The target is excinuclease Cho from Oxalobacteraceae.

Target sequence: MQTRITSVGLLVKAGPDDKFKYPHHIDRASLDALPAKPGIYIFRDEQDRPLYVGKSVSIRTRVLSHLRTPEEARMLRQSRYVEYRRTAGEIGALLLEARLIKEMQPLHNKKLRRTREMCSLHLLPEAGAVPEIVYAREHDFACTTDLYGLFATRKAALEKLREIVDAERLCPAMAGLETLTRGRACFARQIARCLGACVGEESAQDHHRRLHAALDAMRVVAWPYAGPMGIVEECDGWMQTHVIDRWFYLGSIDHAENATQLKRPTRRAFDIDTYKILVKPIMRRELRIEPVAFSIKK

Starting minibinder sequence: MTQQEQIFDILARNFQAMRSQDLEEVRKLKAETQALIAETDDEAYRTQLEQKLFEIEVPETGVEKRQRAAQ

Co-folded model of the target and the binder:
């Protein structure tokens, strides 16, 4: 005899009143079909429109938790059924969720904006270099070194640079934020808020070193592999490979013959969602990641 | 260890050392990278190693600064 303790069963006993009733307007069969496995789920309305996409290591547990969350009442009143897709692990669920939110634009998810103006600060290592704004539409960020920060707009990049310059007492002119007035120090030097690189009171080499150090926390990691890599997850003997190339999520497969289903993006974009999902686990060596053993169409 | 595996090892260790503010690991990694630069006669590999050394040296200054401020 196996005691299966479900959150629903225990909650019904702990709170017998109306707290734990299933909503009558949501198809009960769709809820009963939900697995206690990793993947994504989609709340849909009666016109099959996507209302909310989420992910979990246990689809069933998470969906039932949504049903008990009063703050989600608007979404739940519109919902008529829940659809799901399993993944072999959490990484697959994260990658698939991000893809589906971008593709489907569900009504109740925060929008993942596609920005054509995504940019970064490029600062070359040689002394005297000035940070320059570069755009993902024009530069392959996955293959470019010396990039600092990922910004939705030029304005956001400049605001961050100004914030850092002020906090670290760097010279705004030597950081490219200000053009010097003839014969005068920058305004920050005039009010003693920088160390005076513009007038030689700090050497250009020391200023450059401090500028790089100040930006370093935002350093963008270039794709660290020679080619595509497969991230392998397994659940109950099911193996799934998530194929990544230059930070782009190309798709997930469970057999090499399905590699024709993988889709390459254009080279003039940066997959910021995949980058944010994977950069820390990859650098921490927390993933089973292997070279791809099959050819991927260009 | 291949050259590419060595470059990744340096990258991953530097990433972790900076996030944990582990100055001892940064200094160790710097010394190891310098030794590899001195040992190789492969110009392309040396260039990659020199880029990694720059990336170590920049955050090394930042880690020292944050550790002193925390004391």
């Amino acid at each position: 005899m196996q005691t299966r303790i479900t959150s629903v069963g225990l909650l019904v006993k702990a709170g017998p009143d109306d707290k734990f009733k299933y909503p009558h307007h949501i198809d009960r069969a769709s809820l009963d079909a939900l697995p206690a496995k990793p993947g994504i789920y989609i709340f849909r309305d009666e016109q099959d429109r996507p209302l909310y996409v989420g992910k979990s290591v246990s689809i069933r547990t998470r969906v039932l938790s949504h049903l008990r969350t009063p703050e989600e009442a608007r979404m739940l009143r519109q919902s008529r059924y829940v659809e799901y897709r399993r993944t072999a692990g959490e990484i697959g669920a994260l990658l698939l969720e991000a893809r589906l939110i971008k593709e489907m634009q569900p009504l109740h998810n925060k929008k993942l904006r596609r920005t054509r103006e995504m940019c970064s600060l490029h600062l070359l290592p040689e002394a005297g270099a000035v940070p320059e704004i570069v755009y993902a539409r024009e530069h392959d960020f996955a293959c470019t070194t010396d990039l600092y920060g990922l910004f939705a707009t030029r304005k956001a990049a400049l605001e961050k640079l100004r914030e850092i310059v002020d906090a670290e007492r760097l010279c705004p002119a030597m950081a490219g934020l200000e053009t010097l007035t003839r014969g005068r120090a920058c305004f920050a030097r005039q009010i003693a808020r920088c160390l005076g690189a513009c007038v030689g009171e700090e050497s250009a080499q020391d200023h450059h070193r401090r500028l790089h150090a100040a930006l370093d926390a935002m350093r963008v990691v270039a794709w660290p592999y020679a080619g595509p890599m497969g991230i392998v997850e397994e659940c109950d003997g099911w193996m799934q490979t998530h194929v990544i190339d230059r930070w782009f999520y190309l798709g997930s497969i469970d057999h090499a013959e399905n590699a024709t289903q993988l889709k390459r993006p254009t080279r003039r974009a940066f997959d910021i969602d995949t980058y944010k999902i994977l950069v820390k686990p990859i650098m921490r060596r927390e993933l089973r990641i292997e070279p791809v053993a099959f050819s991927i169409k260009k | 260890m291949t050259q590419q595996e060595q470059i990744f090892d340096i990258l991953a260790r530097n990433f972790q050392a900076m996030r944990s503010q582990d100055l001892e690991e940064v200094r160790k990694l710097k010394a190891e990278t310098q030794a590899l630069i001195a040992e190789t006669d492969d110009e392309a590999y040396r260039t990659q190693l020199e880029q990694k050394l720059f990336e170590i040296e920049v955050p090394e200054t930042g880690v020292e600064k944050r550790q002193r401020a925390a004391q």

All structures and binding effects here come from computation, not from measurement.

## Trial 1: position 16

It seems that methionine in place of Gln16, in helix 1 of the starting binder, is highly favorable to predicted binding. Both side chains rest against target Arg284, but methionine may better suit the hydrocarbon stretch of that arginine. Nearby, binder Leu11 gains contact with target Pro224, and binder Phe15 with target Val279. This variant becomes the baseline.

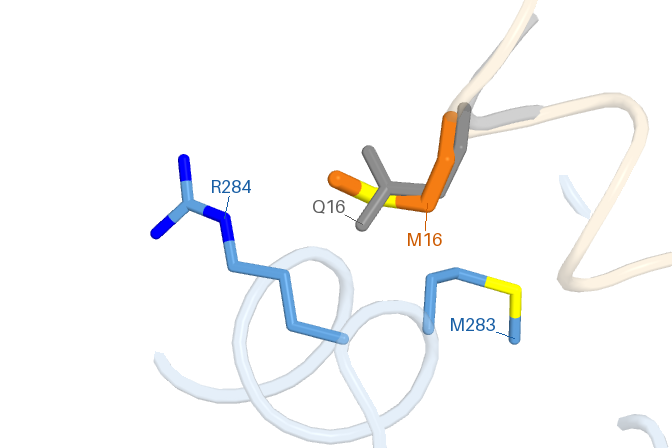
Methionine (orange) in place of binder Gln16 (gray), with target Met283 and Arg284 in blue. Each close-up shows one of several predicted models, with close polar atoms joined by dashes; a bond that most other predictions lack is treated as absent in the text.

## Trial 2: position 11

Methionine in place of Leu11 appears to impair predicted binding severely. In the baseline, this helix 1 leucine lies against target Val221, Pro224 and Met283. Methionine keeps Pro224 and Met283 but loses Val221, and binder Phe8 parts from target Tyr225. Since both side chains are hydrophobic, the branched shape of leucine is probably what matters. Leu11 stays.

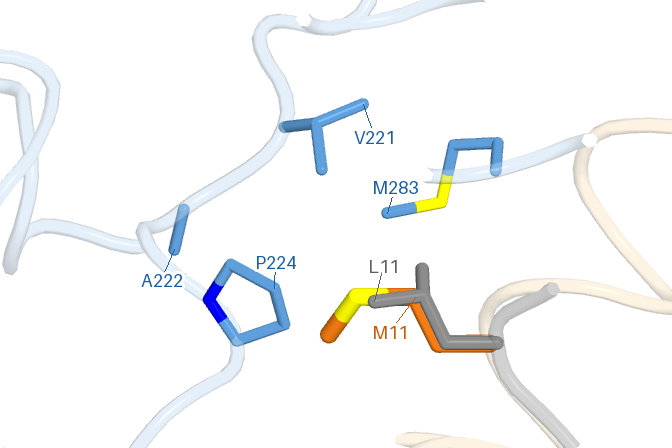
Methionine in place of binder Leu11, with target Val221, Ala222, Pro224 and Met283.

## Trial 3: position 8

Valine in place of Phe8 is scored. Verdict: a large predicted loss. From helix 1, the phenylalanine ring spans target Pro224, Tyr225, Ile282, Met283 and Arg285. Valine reaches only Pro224 and Tyr225, and binder Phe15 loses target Val279. A small hydrophobic side chain seems unable to cover this broad patch, and Phe8 is retained.

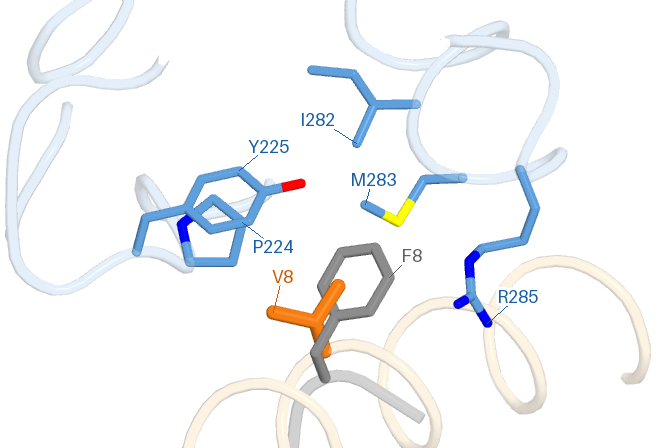
Valine in place of binder Phe8, with target Pro224, Tyr225, Ile282, Met283 and Arg285.

## Trial 4: position 16

It seems that histidine in place of Met16 is very unfavorable to the baseline's computed binding. Methionine lies along target Arg284, whereas the histidine variant cannot be placed on the target with confidence, leaving its contacts unknown. Both glutamine and histidine trail methionine, which suggests a preference for a flexible, nonpolar side chain. Met16 stays.

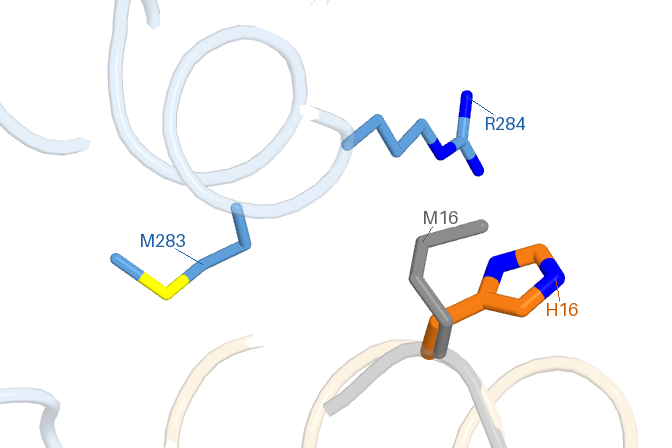
Histidine in place of binder Met16, with target Met283 and Arg284.

## Trial 5: position 9

Serine in place of Asp9 appears to weaken modelled binding greatly. The helix 1 aspartate forms a salt bridge with target Arg285, which the shorter, uncharged serine only grazes. The bridge from binder Lys65 to target Glu168 also disappears, while binder Arg19 gains a hydrogen bond to the backbone of target Ala217. Lost charge pairing at Arg285 is the likeliest cost. The baseline keeps Asp9.

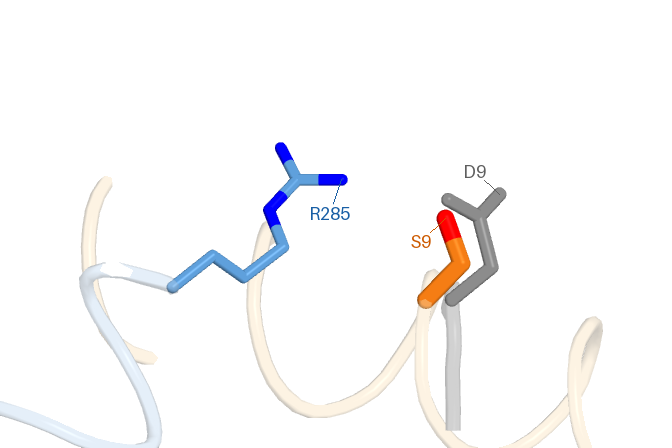
Serine in place of binder Asp9, with target Arg285.

## Trial 6: position 12

Leucine in place of Ala12 is scored. Verdict: a large loss in expected binding. The methyl group of this helix 1 alanine sits against target Met283. With leucine, no reliable arrangement of the complex emerges. Crowding is a plausible cause, though there are no dependable contacts to confirm it. Ala12 stays.

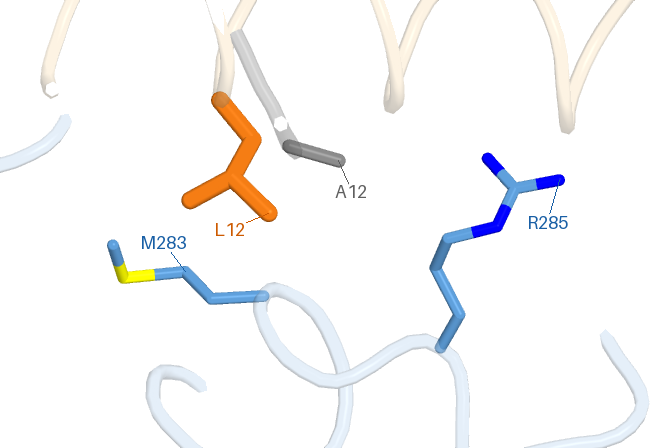
Leucine in place of binder Ala12, with target Met283 and Arg285.

## Trial 7: position 15

It seems that asparagine in place of Phe15 is strongly unfavorable to predicted binding. In the baseline, this helix 1 ring meets target Val221, Val279, Lys280 and Met283. How the variant sits on the target is uncertain, but a small polar amide is probably a poor substitute for a ring on this largely nonpolar surface. Phe15 is kept.

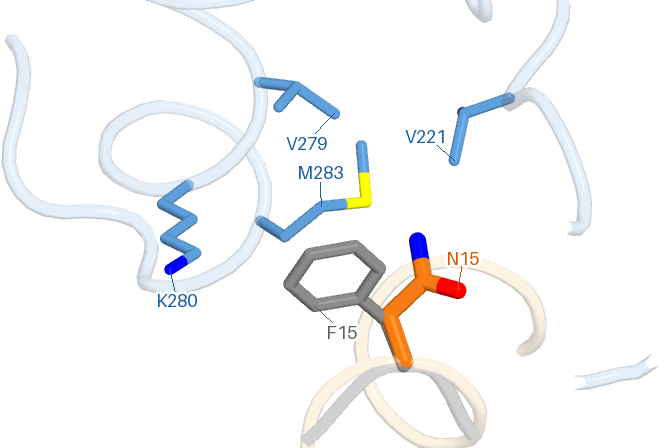
Asparagine in place of binder Phe15, with the variant overlaid on the baseline's pose beside target Val221, Val279, Lys280 and Met283.

## Trial 8: position 12

Glycine in place of Ala12 appears to impair computed binding sharply. The mutation removes the methyl group that meets target Met283, and the variant yields no trustworthy bound structure. Glycine also tends to destabilize helices, so lost packing and a looser helix 1 could both contribute. The baseline is unchanged.

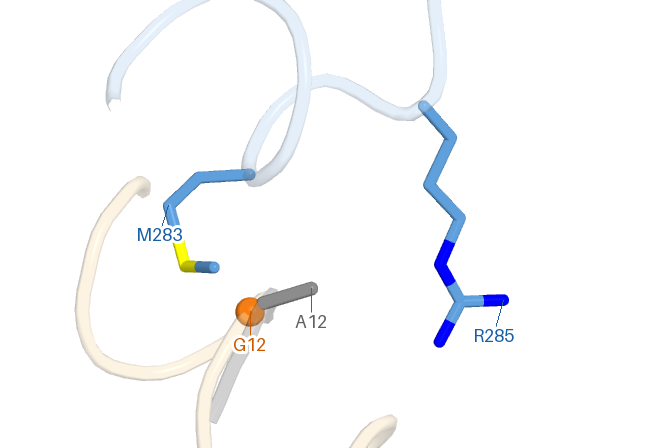
Glycine in place of binder Ala12, with target Met283 and Arg285.

## Trial 9: position 19

Glutamate in place of Arg19 is scored. Verdict: a predicted gain. The helix 1 arginine only brushes target Lys280, bringing like charges together, while glutamate forms a salt bridge with target Arg284. The better charge match seems to outweigh losses elsewhere, as binder Phe15 leaves target Val279 and binder Lys65 loses its bridge to target Glu168. Glu19 joins Met16 in the baseline.

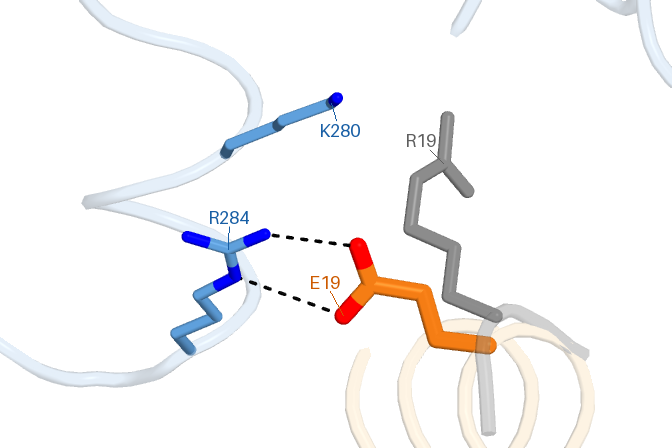
Glutamate in place of binder Arg19, with target Lys280 and Arg284.

## Trial 10: position 59

It seems that leucine in place of Pro59, in helix 3 of the baseline, is favorable to modelled binding. Proline rests against target Asp216 and leucine hardly reaches it, so the local contact does not explain the gain.

Elsewhere, binder Met18 now meets target Asp216, and binder Glu57 forms a salt bridge with target Arg209. Binder Gln51 moves its hydrogen bond from target Asp146 to Thr145. Proline interrupts helical hydrogen bonding, so replacing it may let helix 3 settle differently against the target. Leu59 is carried forward.

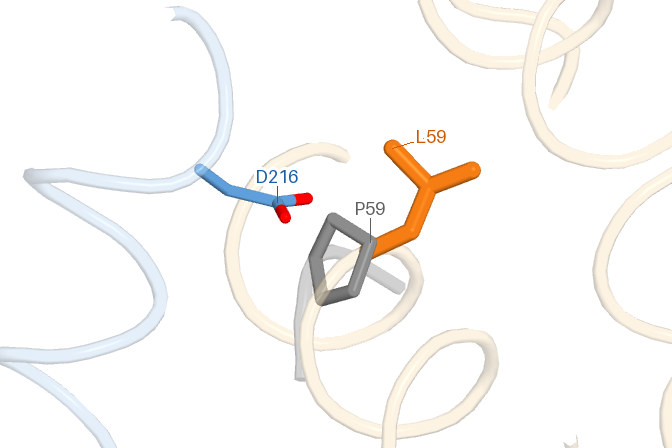
Leucine in place of binder Pro59, with target Asp216.

## Trial 11: position 12

Glycine in place of Ala12, now on the baseline with Glu19 and Leu59, appears to impair predicted binding. Alanine here makes only glancing contact with target Met283 and Arg285, and glycine skims Met283 alone. The drop is clear, though smaller than in trial 8. With so little contact at stake, reduced helix stability is a reasonable explanation. Ala12 remains.

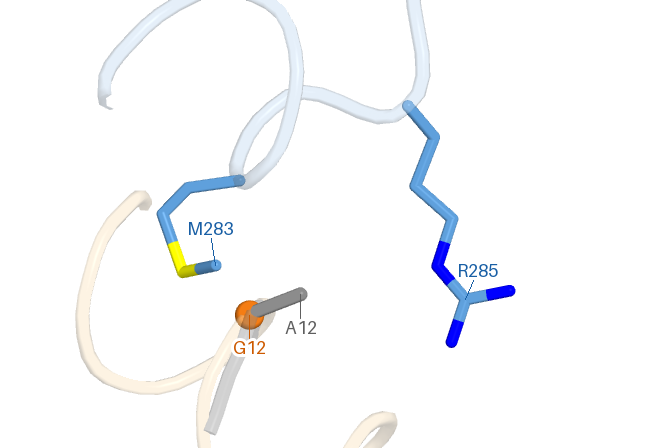
Glycine in place of binder Ala12, beside target Met283 and Arg285.

## Trial 12: position 12

Glutamate in place of Ala12 is scored. Verdict: a loss in computed binding. Glutamate makes fuller contact than alanine with target Met283 and Arg285 and adds a salt bridge to the latter, so the contacts do not account for the result. It may compete with binder Asp9 for that arginine, or pay a price for shedding water beside Met283. The mutation is dropped.

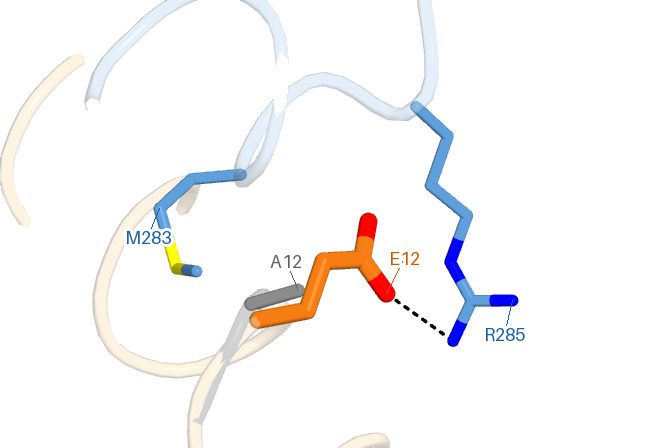
Glutamate in place of binder Ala12, with target Met283 and Arg285.

## Trial 13: position 19

It seems that aspartate in place of Glu19 is essentially inconsequential for predicted binding. The shorter side chain preserves the salt bridge with target Arg284, suggesting that charge matters more than exact reach here. The baseline keeps Glu19.

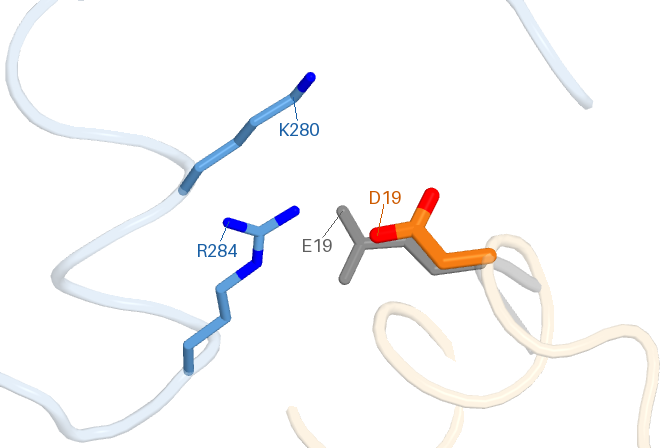
Aspartate in place of binder Glu19, with target Lys280 and Arg284.

## Trial 14: position 54

Aspartate in place of Phe54 appears to impair modelled binding severely. The helix 3 ring lies against target Pro125 and His212, whereas aspartate finds no consistent partner. Binder Met18 also loses target Asp216, and binder Gln51 loses both its hydrogen bond and its packing with target Thr145, although binder Ala12 gains firmer contact with target Met283. The ring probably helps seat this side of the interface. Phe54 stays.

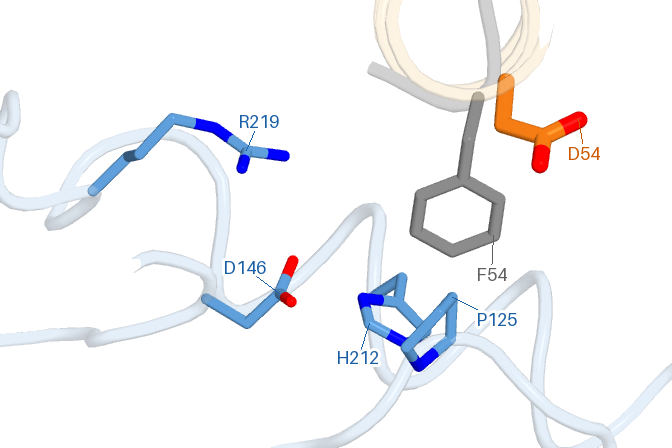
Aspartate in place of binder Phe54, with target Pro125, Asp146, His212 and Arg219.

## The best design

The highest-ranked variant is that of trial 10, with methionine in place of Gln16, glutamate in place of Arg19 and leucine in place of Pro59. Its predicted binding is far better than that of the starting design, and its interface is modelled with confidence.

Final sequence: MTQQEQIFDILARNFMAMESQDLEEVRKLKAETQALIAETDDEAYRTQLEQKLFEIEVLETGVEKRQRAAQ

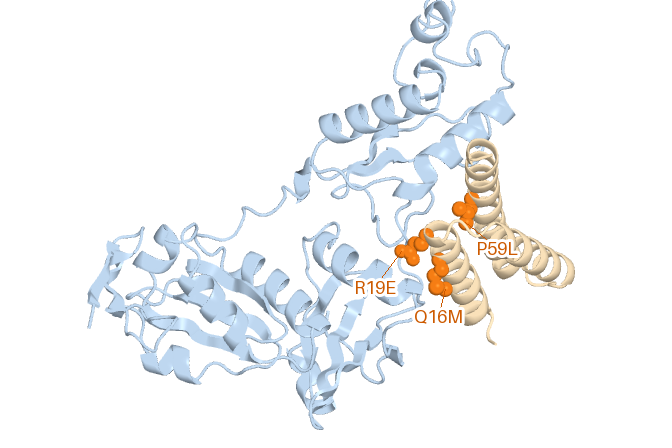
The whole final complex, with the target in pale blue, the binder in pale orange and the side chains that differ from the start as orange spheres.

## What this target wants from a binder

The predictions favor a hydrophobic face on binder helix 1, set against the target surface around Val221, Pro224 and Met283. Large aromatic rings suit binder positions 8 and 15, leucine suits position 11, and methionine at position 16 suits target Arg284. At binder position 12, alanine outranks glycine, leucine and glutamate, which points to a small, helix-forming residue.

Beside that face, the predictions favor acidic partners for the target's arginines: aspartate at binder position 9 for Arg285, and either glutamate or aspartate at position 19 for Arg284.

On binder helix 3, they favor phenylalanine at position 54, against target Pro125 and His212, and leucine over proline at position 59. The final model also has binder Val58 against target His212, Ala213 and Asp216, with salt bridges from binder Glu55, Glu57 and Lys65 to target Arg219, Arg209 and Glu168, respectively. No trial mutates these binder residues, and the Lys65 bridge comes and goes between variants.

The predictions argue against replacing the aromatic anchors with small or polar side chains, placing a polar residue at position 16, removing the charge at position 9, or keeping arginine at position 19. Neither similar hydrophobicity, as with methionine at position 11, nor an added salt bridge, as with glutamate at position 12, is enough to preserve predicted binding.